Researcher: The target is the toxin CcdB from Azospirillaceae: MRHLDVCINPDAAGSPDHPVPYLLVVQGDHVEVATSRVVIPLARLHPGSPVARELTPVVEVAGERLVVMSPLIAGIPVRDIGPAVASLTERHSEIRRAIDVLTGDF

The starting nanobody, numbered sequentially along its chain, is: QVQLVESGGGLVQPGGSLRLSCAASGFTFSDHGMTWVRQAPGKGPEWIAVIFFDKPFPRTDSTKGRFTISRDNAKNTLYLQMTSLKPEDTALYYCAKNKSAFSRPDYRGPGTQVTVSS

The two are predicted to dock like this:
Amino acid sequence: MRHLDVCINPDAAGSPDHPVPYLLVVQGDHVEVATSRVVIPLARLHPGSPVARELTPVVEVAGERLVVMSPLIAGIPVRDIGPAVASLTERHSEIRRAIDVLTGDF
Amino acid sequence: QVQLVESGGGLVQPGGSLRLSCAASGFTFSDHGMTWVRQAPGKGPEWIAVIFFDKPFPRTDSTKGRFTISRDNAKNTLYLQMTSLKPEDTALYYCAKNKSAFSRPDYRGPGTQVTVSS
């Protein structure tokens, strides 16, 4: 799995209404950590979803609109990350901006 | 051994409020997502809220914003605050441990009964 890969959340395939169908890998490719990856969950968009302009951008994966839930950024075991099914490399600037906002960009 | 023990259910009138609690043990509570699931008579189980770390995800289409999930990691306790209760909320409410941080439930407790009736 590579930087900005969109990976299946392994248990979401068995639960089609699970709020987090995918995990976005935001760990840089040069970071050599064997057991974990830093991810941001991609959550299903619905009416009333709290979307903050730059902090939680909206992206599209497999025809579904999803919220980049940057405040839930976390390191998780590689075993808990499913296969890559898409990439958000074309949205790199928006993802970088969201992380900058999360970490105190002014 | 994983244990989840729900409490706080009971009989309440329509429009009332209840706070459910779930005491957790046998796993590292803060490493897991946690879910409230309910099952009404004659229906399948329905997840109603999940919390990933400190961020709640209520199922707003089914509860219409009346339920709030929260957790206290220092006390290994999960909560569900229910307000504006309706007869359709009558169900057995289960606390569930998710398999990992962002996964779905893999263990649930025995449940606590909530009955909303005049």
């Amino acid at each position: 799995m590579r930087h900005l890969d969109v990976c299946i959340n392994p248990d979401a395939a068995g639960s089609p209404d699970h709020p987090v169908p995918y995990l976005l890998v935001v760990q840089g490719d040069h970071v050599e950590v064997a057991t974990s990856r830093v991810v941001i969950p991609l959550a299903r968009l619905h009416p009333g979803s709290p979307v903050a302009r730059e902090l939680t951008p909206v992206v599209e994966v497999a025809g579904e609109r999803l919220v980049v839930m940057s405040p839930l950024i976390a390191g998780i075991p590689v075993r808990d990350i499913g296969p890559a099914v898409a990439s958000l490399t074309e949205r790199h600037s928006e993802i970088r901006r969201a992380i900058d906002v999360l970490t105190g960009d002014f | 051994q994983v244990q989840l023990v729900e409490s706080g259910g009971g009989l309440v009138q329509p429009g009332g409020s209840l706070r459910l609690s779930c005491a957790a043990s046998g796993f590292t509570f803060s490493d897991h997502g946690m879910t409230w699931v309910r099952q009404a008579p004659g229906k399948g189980p329905e997840w109603i809220a999940v919390i990933f770390f400190d961020k709640p995800f209520p199922r707003t289409d089914s509860t219409k914003g009346r339920f709030t999930i929260s957790r206290d990691n220092a006390k290994n306790t999960l909560y569900l605050q229910m307000t504006s209760l309706k007869p359709e909320d009558t169900a057995l409410y289960y606390c569930a441990k998710n398999k990992s941080a962002f996964s779905r439930p893999d263990y649930r407790g025995p449940g606590t009964q909530v009955t909303v009736s005049s």

Modeller: All structures and binding outcomes here are computer predictions, not measurements.

Researcher: In the binder's CDR3, Ser103 rests against target Asp11 and has a backbone hydrogen bond to His18. What does Ser103Gly do?

Modeller: Computed binding goes up sharply, and this becomes the running best. Glycine keeps the backbone bond, while binder Lys99 now touches target Asp11 and binder Ser100 hydrogen-bonds to it. Removing the side chain may let the loop settle more comfortably around that aspartate.

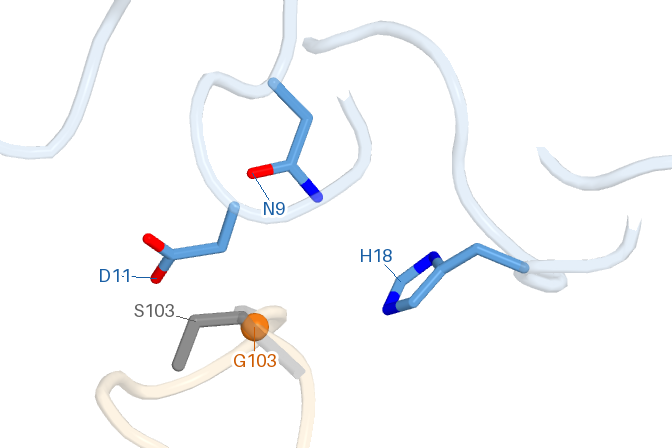
Ser103Gly beside target Asn9, Asp11 and His18, with the old residue gray, the new one orange and the target blue. Dashes in these pictures mark polar contacts in a single prediction; some don't hold up in repeat predictions, and the text doesn't count them.

Researcher: In the same loop, Ser100 bonds to target Asp11, while Phe102 lies against target Leu23, Pro41, Leu72 and Ala74, its backbone bonding to Asn9 and His18. What about Ser100Thr/Phe102Pro?

Modeller: The pair is strongly disfavored by the calculation, and no reliable binding position emerges. Proline removes both the aromatic ring and the backbone NH, a plausible cause, though threonine may contribute.

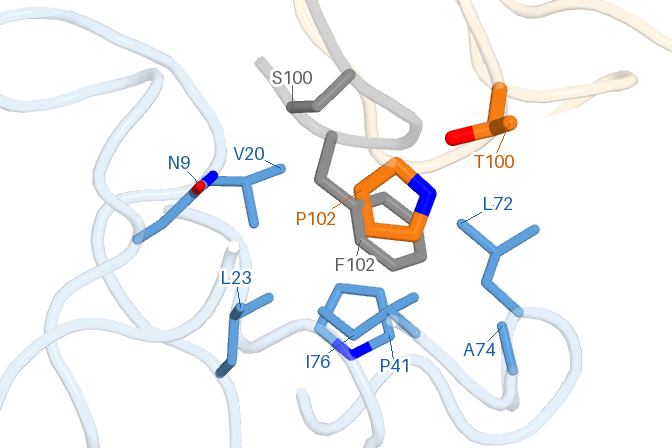
Ser100Thr/Phe102Pro, with target Asn9, Leu23, Pro41, Leu72 and Ala74.

Researcher: And Phe102Leu alone, keeping a hydrophobic side chain against that patch?

Modeller: It is expected to be a much weaker binder, again with an uncertain placement. Hydrophobicity alone seems insufficient, perhaps because leucine cannot cover as much of the patch as a broad ring.

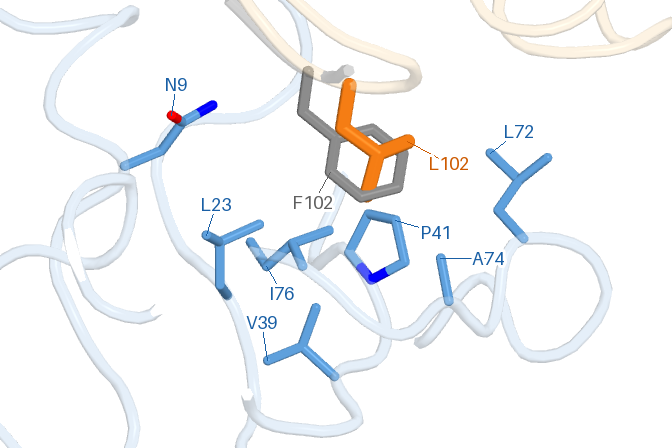
Phe102Leu among target Leu23, Val39, Pro41, Leu72, Ala74 and Ile76.

Researcher: In CDR2, Phe52 sits against the target loop at His18, Pro19 and Val20. How does Phe52Val fare?

Modeller: The modelled interaction gets far weaker, and the complex is too uncertain to read contacts from. Valine is probably too short to span that stretch of loop.

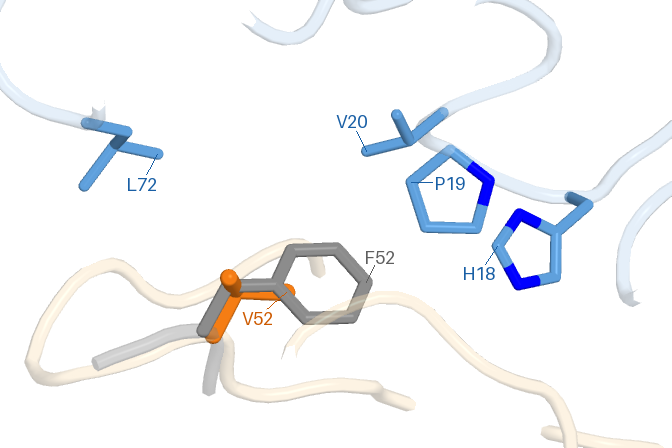
Phe52Val near target His18, Pro19, Val20 and Leu72.

Researcher: Lys55Pro/Gly103Tyr changes a CDR2 lysine touching target Leu72 and the CDR3 glycine bonded to target His18. What happens?

Modeller: Computed binding falls steeply, with no dependable arrangement of the chains. Tyrosine could crowd a tight spot, or proline could distort CDR2. This variant cannot separate those possibilities.

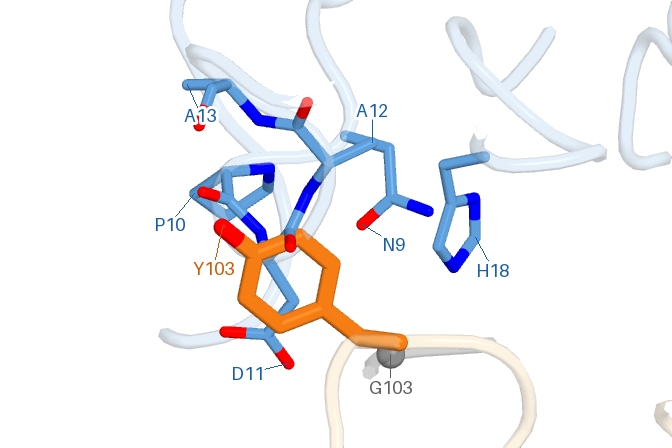
Gly103Tyr laid onto the earlier design's pose, near target Asn9, Pro10, Asp11 and His18.

Researcher: Phe57 in CDR2 contacts target Pro19, Ala43 and Leu72. What does the larger ring of Phe57Trp do?

Modeller: It is expected to hurt. Tryptophan keeps target Pro19 and Ala43 and reaches His46, Pro50 and Met69, but leaves Leu72. Binder Gly103 also loses its bond to target His18, so accommodating the ring may disturb more useful contacts than it adds.

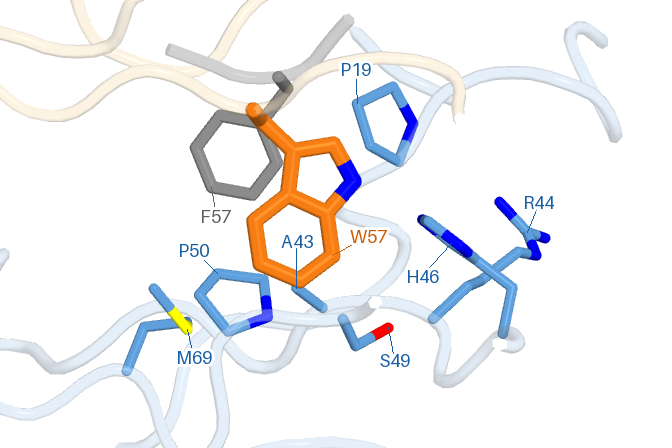
Phe57Trp with target Pro19, Ala43, His46, Pro50 and Met69.

Researcher: Also in CDR2, Val50 touches target Pro19, and Arg59 forms a salt bridge with target Asp17. What about Val50Tyr/Arg59Lys?

Modeller: This is expected to be a far weaker binder, and it cannot be placed with confidence. Tyrosine may be too bulky, or lysine may fail to reproduce arginine's reach and geometry despite keeping its charge.

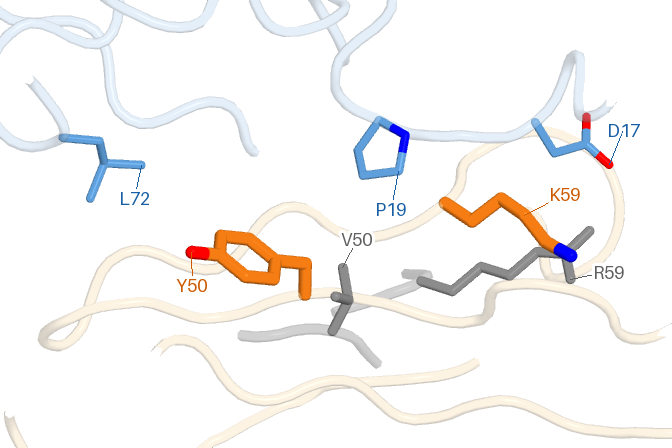
Val50Tyr/Arg59Lys near target Asp17, Pro19 and Leu72.

Researcher: Lys99 in CDR3 leans on target Asp11. How does Lys99Tyr compare?

Modeller: Computed binding goes down a long way, leaving no trustworthy contacts to inspect. A flexible, positive side chain probably suits the neighborhood of that aspartate better than a rigid, neutral ring.

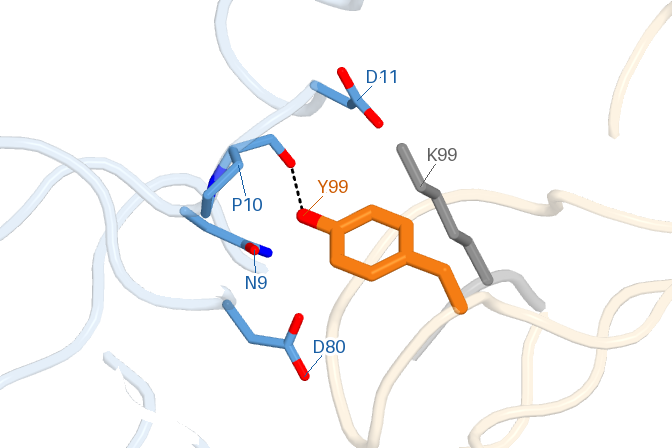
Lys99Tyr beside target Asn9, Pro10, Asp11 and Asp80.

Researcher: Val50Leu/Phe52Pro alters CDR2 where both residues meet target Pro19, and the phenylalanine also meets His18 and Val20. What is predicted?

Modeller: The calculation strongly disfavors it and gives no clear binding mode. Proline sacrifices the aromatic surface and constrains the backbone, which could explain this, but leucine's share is unknown.

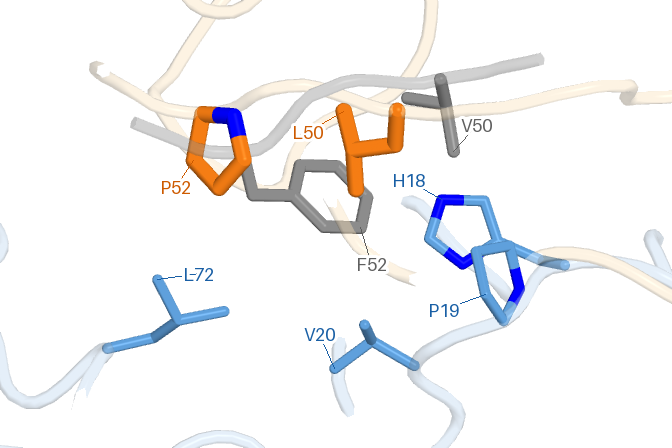
Val50Leu/Phe52Pro with target His18, Pro19, Val20 and Leu72.

Researcher: Phe52Tyr/Lys99Arg adds a hydroxyl to that same ring and replaces the lysine touching target Asp11. What follows?

Modeller: The modelled interaction gets stronger, and both substitutions join the running best. The binder shifts, with Tyr52 hydrogen-bonding to target Asn9 and Asp11 while still touching Val20. Binder Asn98 also bonds to target Asp11, although some earlier hydrogen bonds disappear. Binder Arg99 lies against target Arg79 despite their like charges. The new polar network is a plausible reason, but neither substitution can take sole credit.

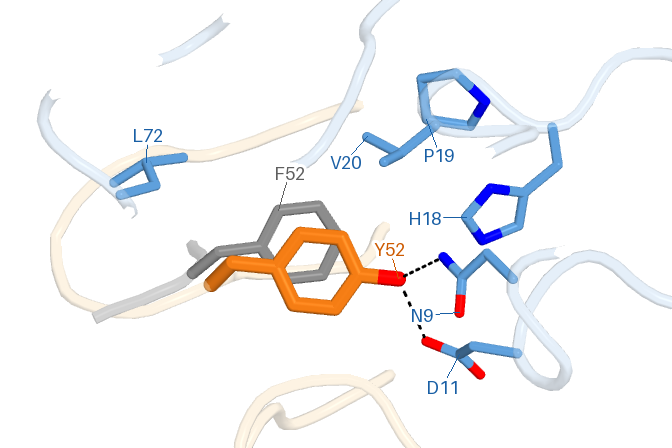
Phe52Tyr among target Asn9, Asp11, His18, Pro19 and Val20.

Researcher: Ala101 in CDR3 only grazes target Ala74 and Ile76. What does Ala101Leu change?

Modeller: Computed binding is essentially unchanged, so the running best keeps alanine. Leucine brushes the same residues and target Leu72, apparently fitting without burying much useful surface.

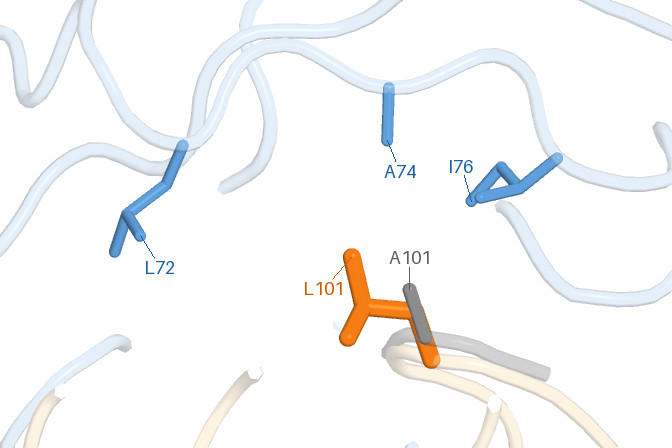
Ala101Leu near target Leu72, Ala74 and Ile76.

Researcher: Arg99Trp removes the CDR3 positive charge lying against target Arg79. How does that fare?

Modeller: It is expected to hurt badly. Tryptophan still touches target Arg79, so the contacts do not explain the drop. Together with the earlier tyrosine result, it suggests a preference for a flexible, positive residue here.

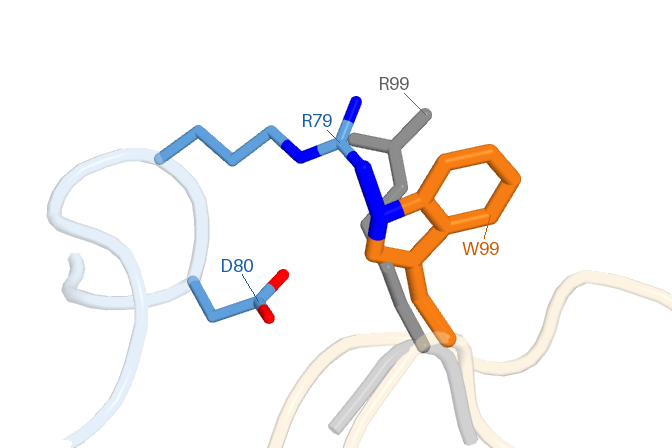
Arg99Trp beside target Arg79 and Asp80.

Researcher: Its CDR3 neighbor Asn98 hydrogen-bonds to target Asp11. What about Asn98Asp?

Modeller: The modelled interaction gets much weaker. The new aspartate has no stable target contact, and binder Tyr52 loses its bond to target Asn9. Swapping an amide donor for a negative charge probably repels target Asp11 and unsettles the nearby network.

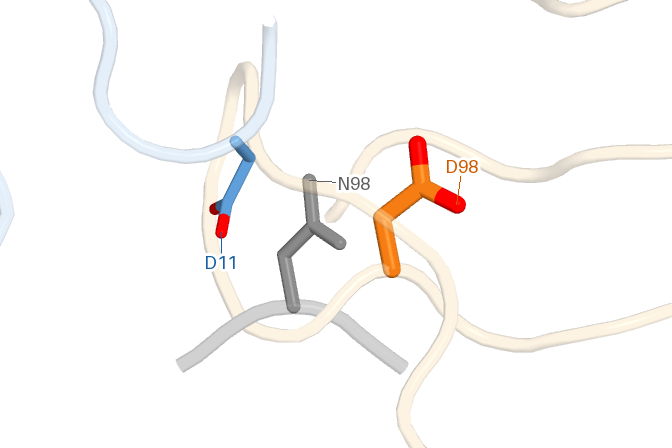
Asn98Asp with target Asp11.

Researcher: Asp31 in CDR1 has no consistent target contact, while Phe53 in CDR2 rests on target Leu72 and Ala74. What does Asp31Ser/Phe53Gly do?

Modeller: The pair is favored by the calculation and carries forward in the running best. Ser31 still has no consistent contact, and Gly53 only skims target Leu72. However, binder Phe102 gains contact with that leucine, framework Trp47 bonds to target Ser15, and binder Arg59 settles against target Asp17. Losing the ring may let the binder seat better, though removing the negative charge could also matter.

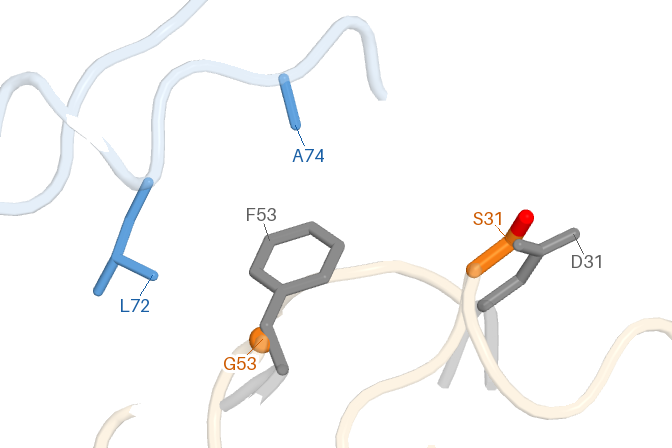
Asp31Ser/Phe53Gly, with target Leu72 and Ala74.

Researcher: Back at the CDR3 alanine lightly touching target Ala74 and Ile76, how does Ala101Ile compare?

Modeller: Computed binding drops sharply. Isoleucine makes firmer contact with target Ala74, but binder Ser100 comes away from target Ile76. Since leucine is tolerated in the previous running best, branching next to the backbone is a likelier problem than size alone.

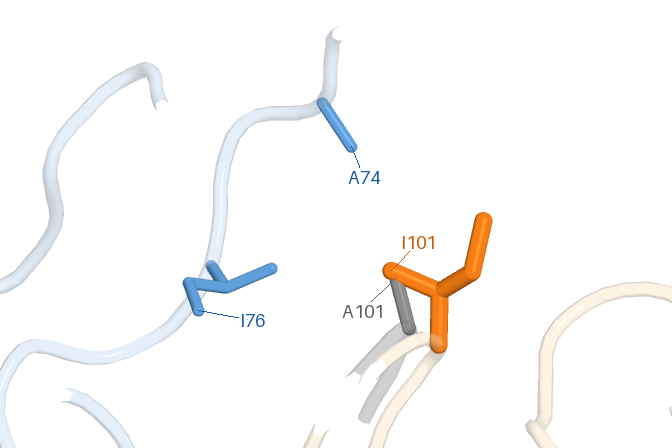
Ala101Ile beside target Ala74 and Ile76.

Researcher: Binder Tyr52 now bonds to target Asn9 and Asp11 and lies against His18 and Val20. What happens with Tyr52Pro?

Modeller: It is expected to be a much weaker binder, with no convincing position on the target. Proline offers neither the aromatic ring nor the hydroxyl, and may also deform CDR2.

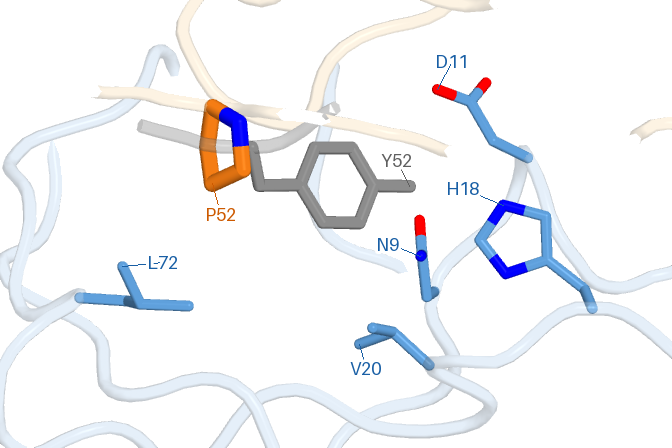
Tyr52Pro among target Asn9, Asp11, His18 and Val20.

Researcher: Val50Ser/Tyr52Phe removes that hydroxyl and changes the CDR2 valine, which now just brushes target Asp11 and His18. What is the result?

Modeller: The calculation heavily disfavors it. Ser50 makes no lasting contact, and Phe52 touches target His18, Pro19 and Val20 without the bonds to Asn9 and Asp11. That fits a useful role for the hydroxyl, but the serine prevents a clean attribution.

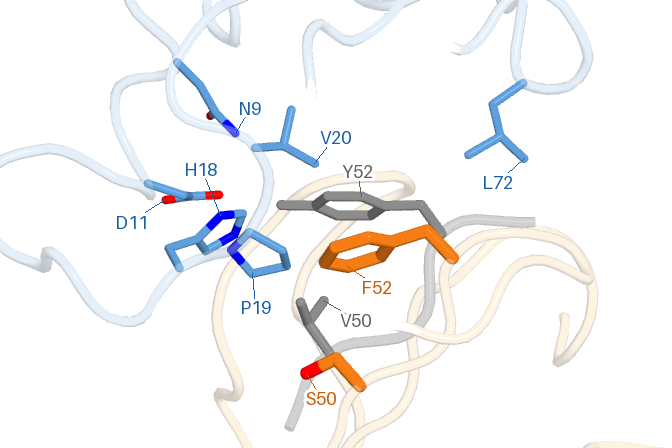
Val50Ser/Tyr52Phe near target Asn9, Asp11, His18, Pro19 and Val20.

Researcher: And Tyr52Met/Arg59Lys, replacing the same tyrosine and the CDR2 arginine salt-bridged to target Asp17?

Modeller: The modelled interaction weakens greatly. Methionine touches target Pro19 and Val20 but lacks tyrosine's hydrogen bonds, while lysine hardly reaches Asp17. Binder Trp47 also loses target Ser15 and His18. Lost polar contacts at either substituted position could be responsible.

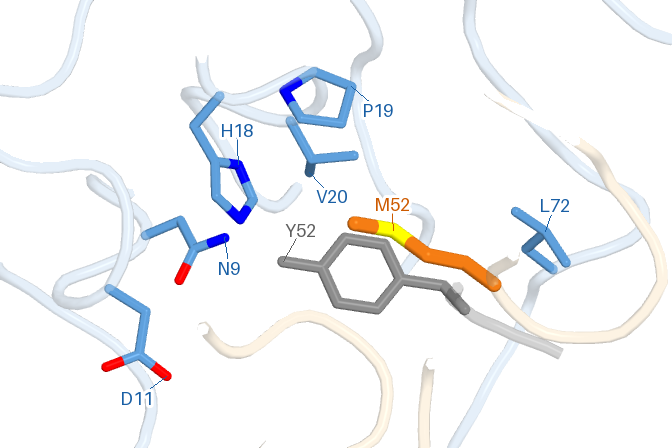
Tyr52Met with target Asn9, Asp11, His18, Pro19 and Val20.

Researcher: Phe102 in CDR3 now covers target Leu23, Val39, Pro41, Leu72, Ala74 and Ile76. What does Phe102Leu do in this setting?

Modeller: Computed binding goes down, so phenylalanine stays. Leucine retains only target Pro41 and Ile76, supporting the idea that this patch needs a broader side chain.

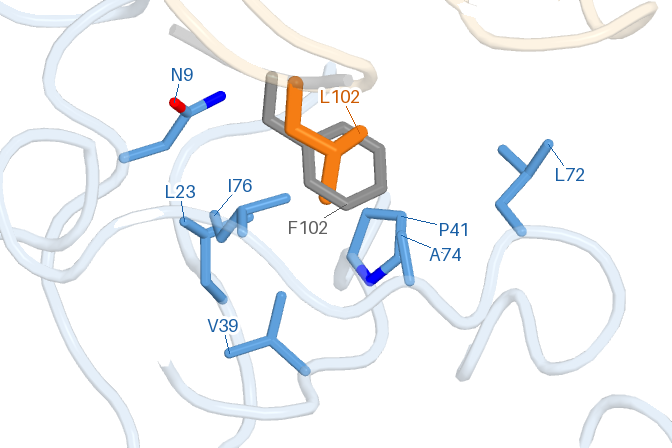
Phe102Leu with target Leu23, Val39, Pro41, Leu72, Ala74 and Ile76.

Researcher: Which variant ranks highest overall?

Modeller: The one carrying Asp31Ser/Phe52Tyr/Phe53Gly/Lys99Arg/Ser103Gly. It is expected to be a far stronger binder than the start, and its interface is predicted with confidence. Its sequence is: QVQLVESGGGLVQPGGSLRLSCAASGFTFSSHGMTWVRQAPGKGPEWIAVIYGDKPFPRTDSTKGRFTISRDNAKNTLYLQMTSLKPEDTALYYCAKNRSAFGRPDYRGPGTQVTVSS

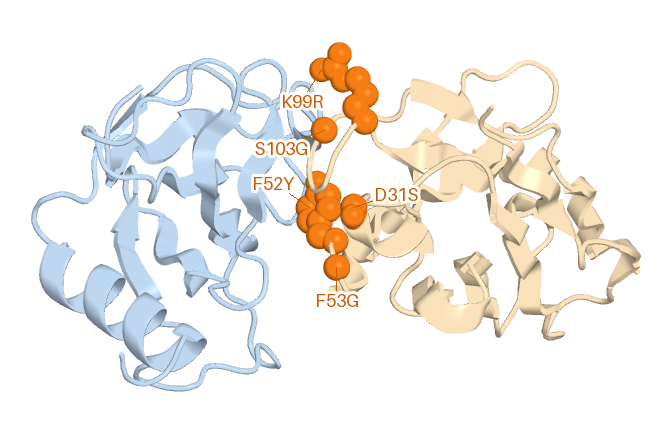
The whole final complex, with the target pale blue, the binder pale orange and side chains that differ from the start as orange spheres.

Researcher: What does this target want from a binder?

Modeller: The predictions favor aromatic packing supported by specific polar contacts. Binder Phe102 covers the hydrophobic patch around target Leu23, Pro41 and Ile76, and binder Phe57 meets target Pro19, Val20, Ala43 and Leu72. Framework Trp47 lies along target His18 and Pro19, though no variant tests it. At binder position 52, the preferred design has tyrosine, combining a ring with hydrogen bonds to target Asn9 and Asp11.

The target's acidic residues appear to want donors or positive partners: binder Asn98 for Asp11, binder Arg59 for Asp17, and binder Arg99 and Ser100 for Asp80. Glycine is favored at binder position 103 and, together with Ser31, at 53. The evidence for positions 31, 50, 53, 59 and 100, and for the tyrosine hydroxyl, comes only from paired substitutions.

On the binder, the predictions argue against losing the ring at 52 or 102, enlarging it at 57, an acid at 98, aromatics at 99 and isoleucine at 101. Every variant introducing proline into a binding loop is also disfavored.